# Fitting a nanobody to a bacterial magnesium transporter

How does a binder grip a patch of strands and loops where oily side chains lie among polar groups? It must bury the oily surface while giving new partners to the polar atoms it takes out of water. Here a nanobody faces that problem on a bacterial magnesium transporter. Every structure and binding outcome is computed, and none comes from an experiment.

Target sequence: MPGLTARLDKLVYHYGGKCLPPGKPHAFVYFITLRNISDHTVTLLGRKWVIAQADGNRLVVEGDKIVGETPRLAPGEEFSYNSYHVTGIDAVAHGSFHGIDEQGRRVFTVLPPFAMQIPAGSPDPSCSYDNDGDEPGYSPS

Starting nanobody: QLQLVESGGGLVQAGGSMRLSCAASRNIILYVMGWHRQAPGKQRELVAKIFEDYTSYADSVKGRFTISRDNTKNTVYLQMNSLKVEDTAVYYCAALSLATGESYWGQGTQVTVSS

Residues are numbered sequentially along each chain, without an antibody scheme. Each step is made on the best design so far and compared with it.

## G34W

Q: Binder Gly34, in CDR1, only grazes target Tyr129. Is G34W tolerated?

A: No, predicted affinity falls sharply, and no reliable complex emerges. There may be too little room for tryptophan.

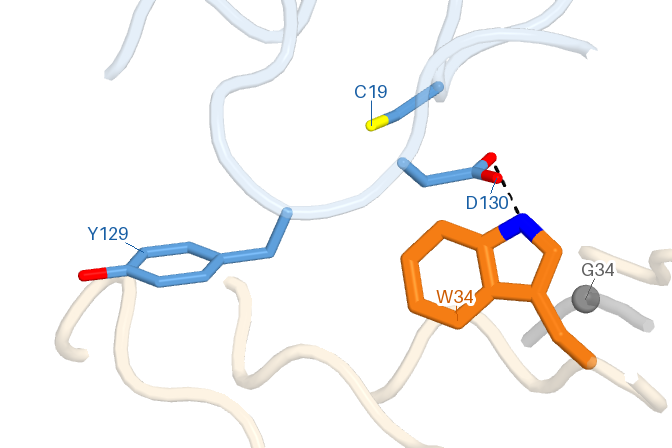
G34W, with the old residue gray, the new orange, and target Cys19, Tyr129 and Asp130 blue. Each close-up shows one of several predicted models, with close polar atoms joined by dashes; the text goes by what most predictions agree on, which may be fewer bonds.

## S56M

Q: Binder Ser56, in CDR2, makes no consistent target contact. Would dropping S56M mean missing a better binder?

A: No, predicted binding declines. The variant cannot be placed with confidence, and the contacts do not say why.

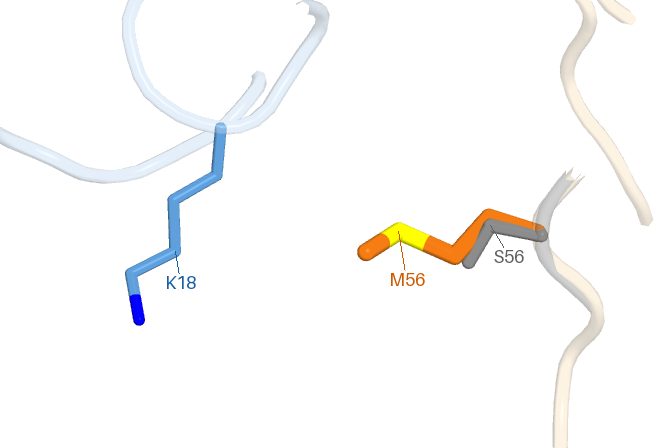
S56M laid onto the earlier pose, with target Lys18.

## A94W

Q: Binder Ala94, in CDR3, rests against target Tyr129. Does A94W make a stronger binder, a weaker one, or neither?

A: A stronger one, as modelled, so it is carried forward. Tryptophan touches target Cys127 as well as Tyr129, and its broad ring probably fills space that alanine leaves empty. The nanobody shifts: its Leu46 meets target Tyr129 and Asn131, and its Lys49 hydrogen-bonds to the Tyr129 backbone, while its Val32, Leu96 and Ser103 give up interactions with that tyrosine.

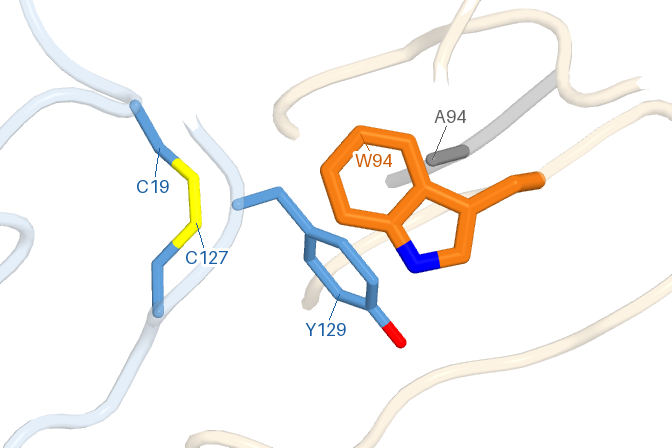
A94W with target Cys19, Cys127 and Tyr129.

## S56M on the A94W design

Q: Binder Ser56 now touches and hydrogen-bonds to target Asn131. What is the outcome of S56M here?

A: A large predicted reduction in binding. Methionine merely brushes target Tyr129, which loses interactions with binder His36, Lys49 and Trp94. Losing the hydroxyl may contribute, though methionine also fares badly before that bond exists.

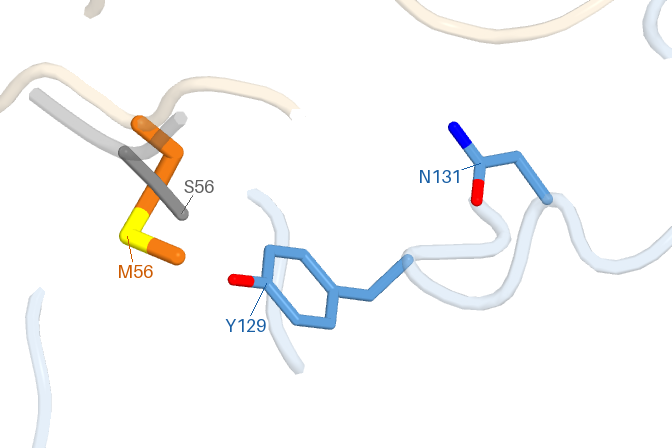
S56M with target Tyr129 and Asn131.

## S103G

Q: Binder Ser103, in CDR3, now scarcely reaches target Tyr129. How would you summarise the effect of S103G?

A: Greatly reduced binding is predicted, with no dependable pose. So faint a contact hardly explains this; glycine may make CDR3 too flexible.

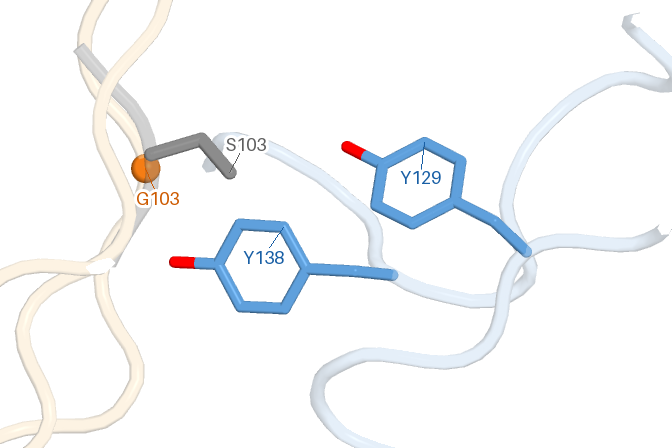
S103G with target Tyr129 and Tyr138.

## S56I

Q: Binder Ser56 still hydrogen-bonds to target Asn131. Does S56I, a branched, oily replacement, leave binding intact?

A: No, it impairs modelled binding. The pose moves, and isoleucine only skims target Lys18 and Asp134. Binder Lys49 loses its bonds to the target backbone, and binder Leu46 leaves target Asn131. Together with methionine, this suggests that larger hydrophobic residues fit poorly here.

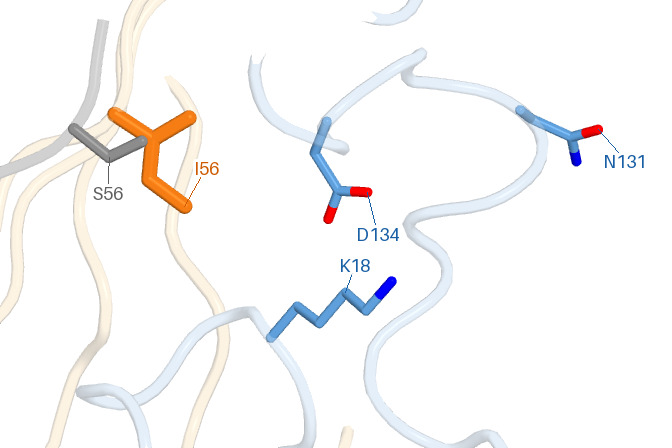
S56I with target Lys18, Asn131 and Asp134.

## L30P

Q: Binder Leu30, in CDR1, lies against target Ser83 and Tyr84. Is L30P tolerated without loss of affinity?

A: No, much of the predicted affinity is lost, and the placement becomes uncertain. Proline restricts the backbone and lacks an amide hydrogen, so it may distort the loop.

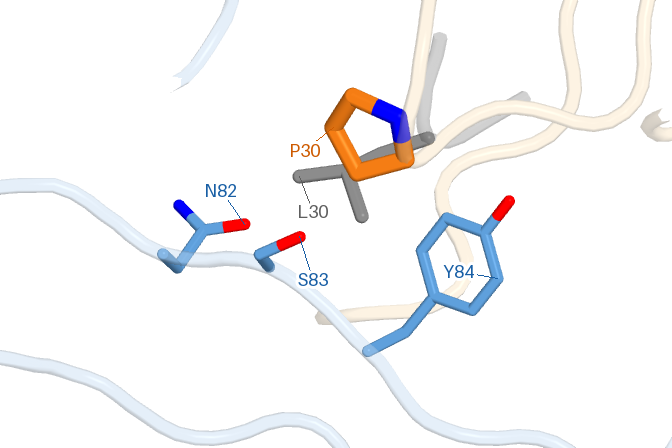
L30P with target Asn82, Ser83 and Tyr84.

## Y54W

Q: Binder Tyr54, in CDR2, covers target Leu20, Pro21 and Pro22. Would passing over Y54W cost us a better binder?

A: Yes, it is predicted to bind better and is kept. Tryptophan retains those contacts and adds target Cys19, plausibly because a larger ring covers more of this nonpolar loop. Binder Leu30 gains target Val29 and binder Leu98 gains target Tyr84, although binder Ser56 and Leu96 lose some packing.

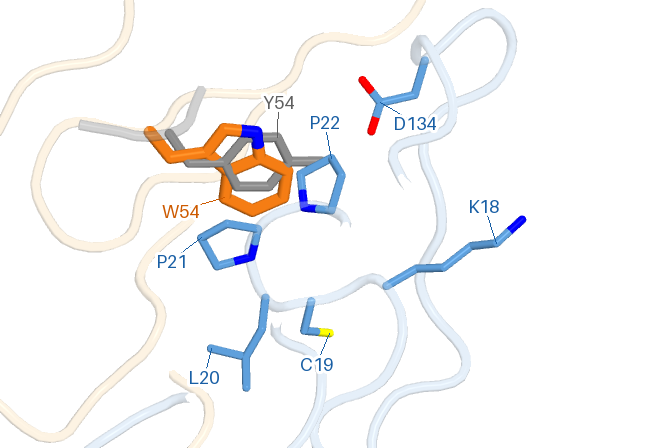
Y54W with target Cys19, Leu20, Pro21 and Pro22.

## E52N

Q: Binder Glu52, in CDR2, both presses against and hydrogen-bonds to target Tyr84. Where does E52N belong: stronger, weaker or unchanged?

A: Far weaker, by prediction. Asparagine still hydrogen-bonds to Tyr84, but neither it nor binder Leu98 packs against that residue. The bond alone seems insufficient; glutamate's reach or charge may matter.

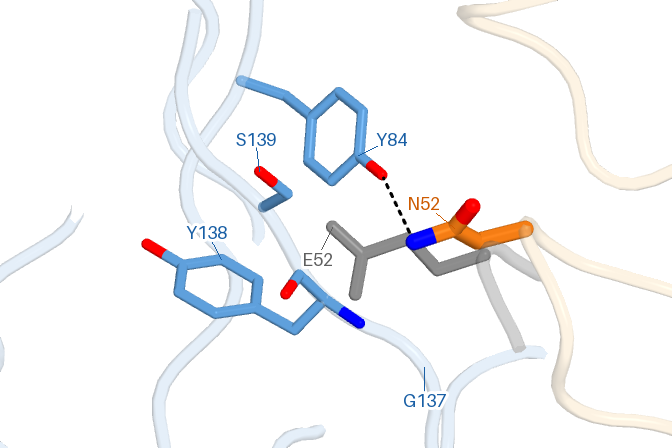
E52N with target Tyr84, Gly137, Tyr138 and Ser139.

## L30T

Q: Binder Leu30 now contacts target Val29, Asn82, Ser83 and Tyr84. What does L30T do to binding?

A: No meaningful shift is predicted, so leucine stays. The smaller threonine keeps only target Ser83 and Tyr84, which may be enough, even though binder Trp94 and Leu98 also shed some contact.

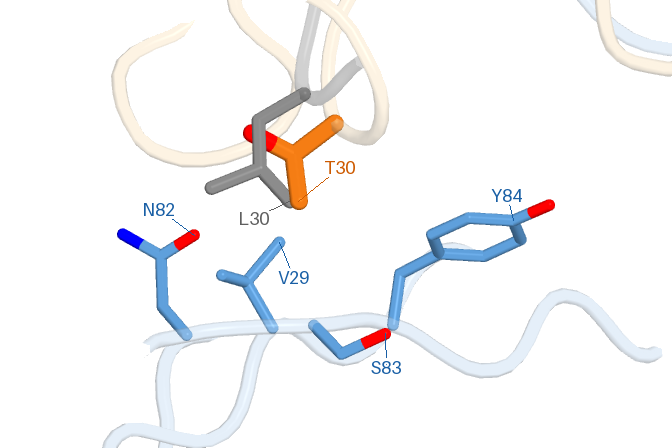
L30T with target Val29, Asn82, Ser83 and Tyr84.

## L30I

Q: Binder Leu30 sits on that same strand patch. What is the consequence of L30I, which moves the side chain's branch point?

A: Computed binding is essentially unaltered, and leucine again stays. Isoleucine keeps the same partners. Gains elsewhere, including a salt bridge from binder Glu52 to target Lys24, may offset packing lost by binder Trp94 and Leu98.

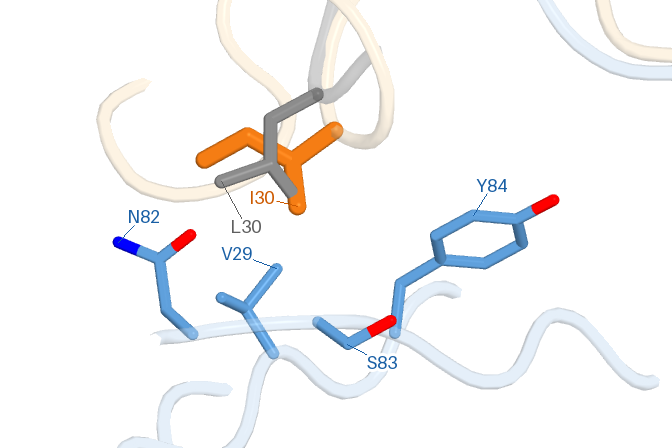
L30I with target Val29, Asn82, Ser83 and Tyr84.

## A99Q

Q: Binder Ala99, in CDR3, touches target Val29, and its backbone hydrogen-bonds to target His14. Does A99Q leave binding intact?

A: Yes, predicted binding is about the same, and the replacement is not adopted. In a shifted pose, glutamine meets target Phe31 instead, apparently an even trade.

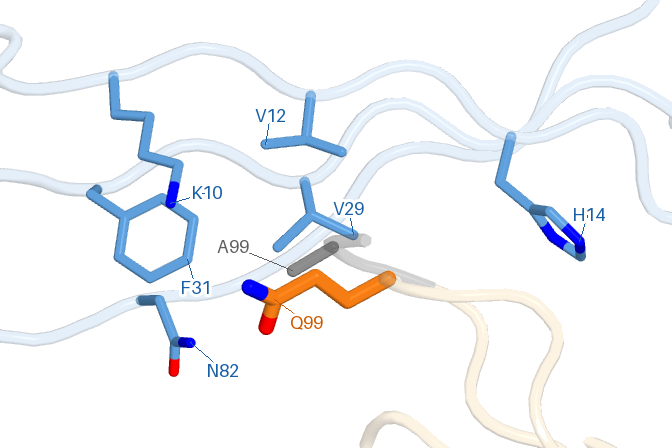
A99Q with target His14, Val29 and Phe31.

## T100D

Q: Binder Thr100, in CDR3, also bonds through its backbone to target His14. Is T100D tolerated?

A: Yes, modelled affinity hardly changes, and threonine remains. Aspartate only grazes target His14, suggesting that this hydrogen bond contributes little.

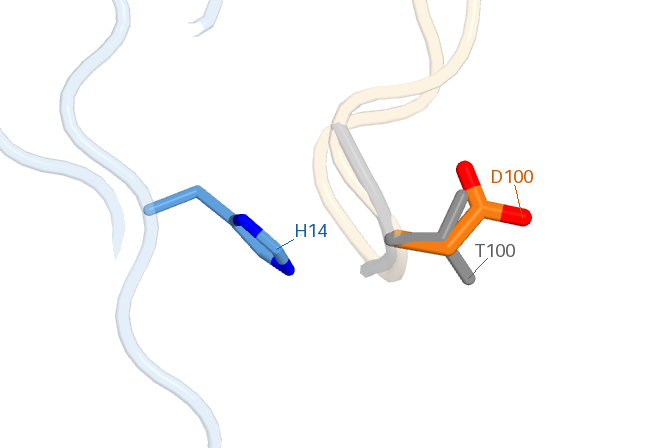
T100D with target His14.

## G101Q

Q: Binder Gly101, in CDR3, lightly brushes target His14 and Ser126. Would discarding G101Q mean missing an improvement?

A: No, binding is expected to decline. Glutamine touches and hydrogen-bonds to target His14, but the nanobody moves, and its Leu30, Trp94 and Leu98 lose target Val29, Cys19 and Ala27, respectively. The lost packing probably outweighs the new bond.

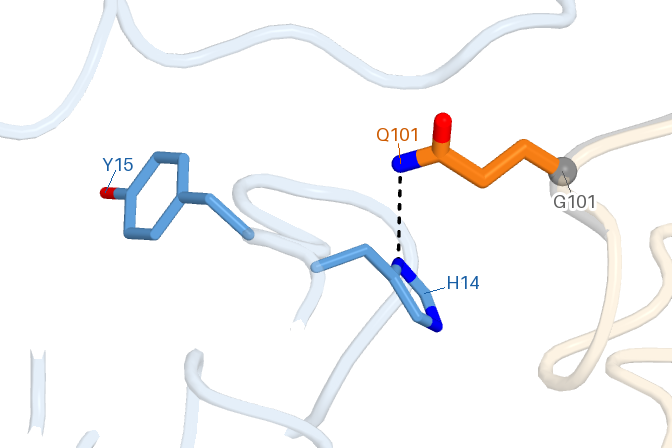
G101Q with target His14 and Tyr15, the old binder laid onto the new pose.

## F51L

Q: Binder Phe51, in CDR2, nestles among target Leu20, Pro21, Tyr84 and Val86. Would you class F51L as stronger, weaker or unchanged?

A: About unchanged in the prediction, so phenylalanine stays. Leucine keeps only target Tyr84, and binder Val32, Glu52 and Leu98 lose packing too. The contacts do not explain this tolerance.

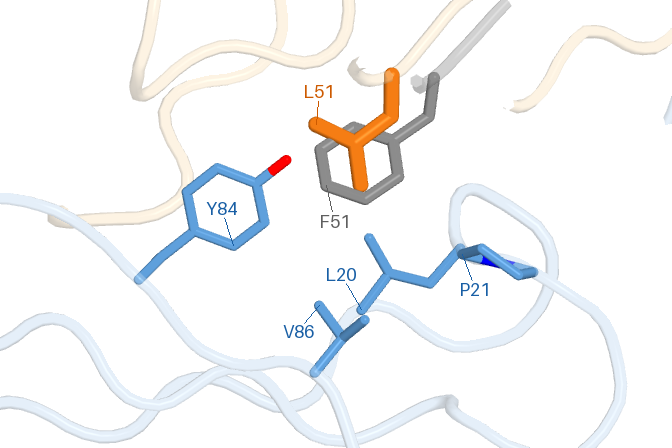
F51L with target Leu20, Pro21, Tyr84 and Val86.

## I29R

Q: Binder Ile29, in CDR1, now makes only glancing contact with target Tyr84. What is the outcome of I29R?

A: A predicted improvement in binding, and it is carried forward. Arginine lies against target Val67 and hydrogen-bonds to target Ser83 and the backbone of target Asn82. Its long stem and polar tip likely reach partners that isoleucine cannot, outweighing the loss of binder Val32's contact with target Cys19.

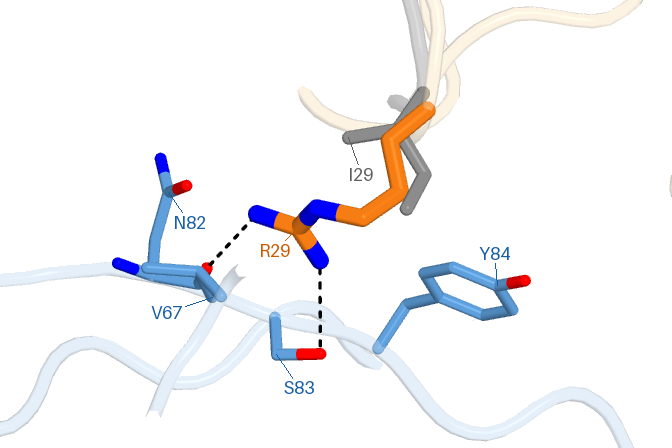
I29R with target Val67, Asn82, Ser83 and Tyr84.

## What this target wants

The best design overall is I29R+Y54W+A94W. It has a confidently modelled interface and is predicted to bind far better than the starting nanobody.

Final sequence: QLQLVESGGGLVQAGGSMRLSCAASRNIRLYVMGWHRQAPGKQRELVAKIFEDWTSYADSVKGRFTISRDNTKNTVYLQMNSLKVEDTAVYYCWALSLATGESYWGQGTQVTVSS

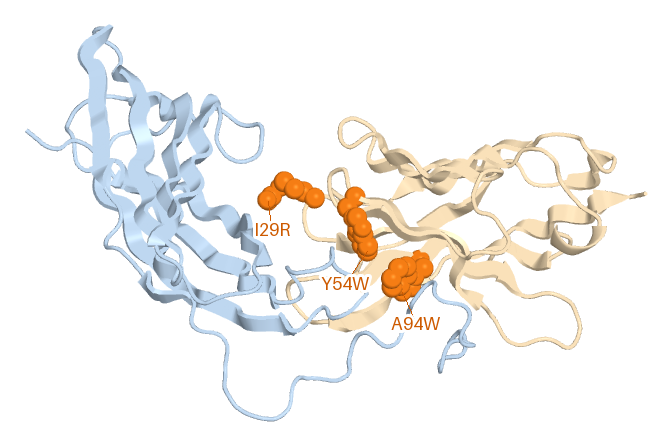
The final complex, with the target pale blue, the binder pale orange and the I29R+Y54W+A94W side chains as orange spheres.

On the target's loops, the predictions favor broad aromatic rings where packing already exists: binder Trp54 along target Cys19 to Pro22, and binder Trp94 against target Cys19 and Tyr129. The binder's framework residues His36, Leu46 and Trp105 also contact that tyrosine, while its Lys49 bonds to the target backbone at Lys18 and Tyr129.

On the strands around target Tyr84, they favor long side chains that both pack and hydrogen-bond, namely binder Arg29 and Glu52, with binder Leu98 adding nonpolar contact. Binder position 30 accepts leucine, isoleucine or threonine, and positions 51, 99 and 100 tolerate the replacements tried.

The predictions favor keeping the binder's glycines at 34 and 101 and its serines at 56 and 103. They argue against tryptophan at 34, larger oily residues at 56, proline at 30, asparagine at 52, glycine at 103, and glutamine at 101, where a new hydrogen bond comes with lost packing elsewhere.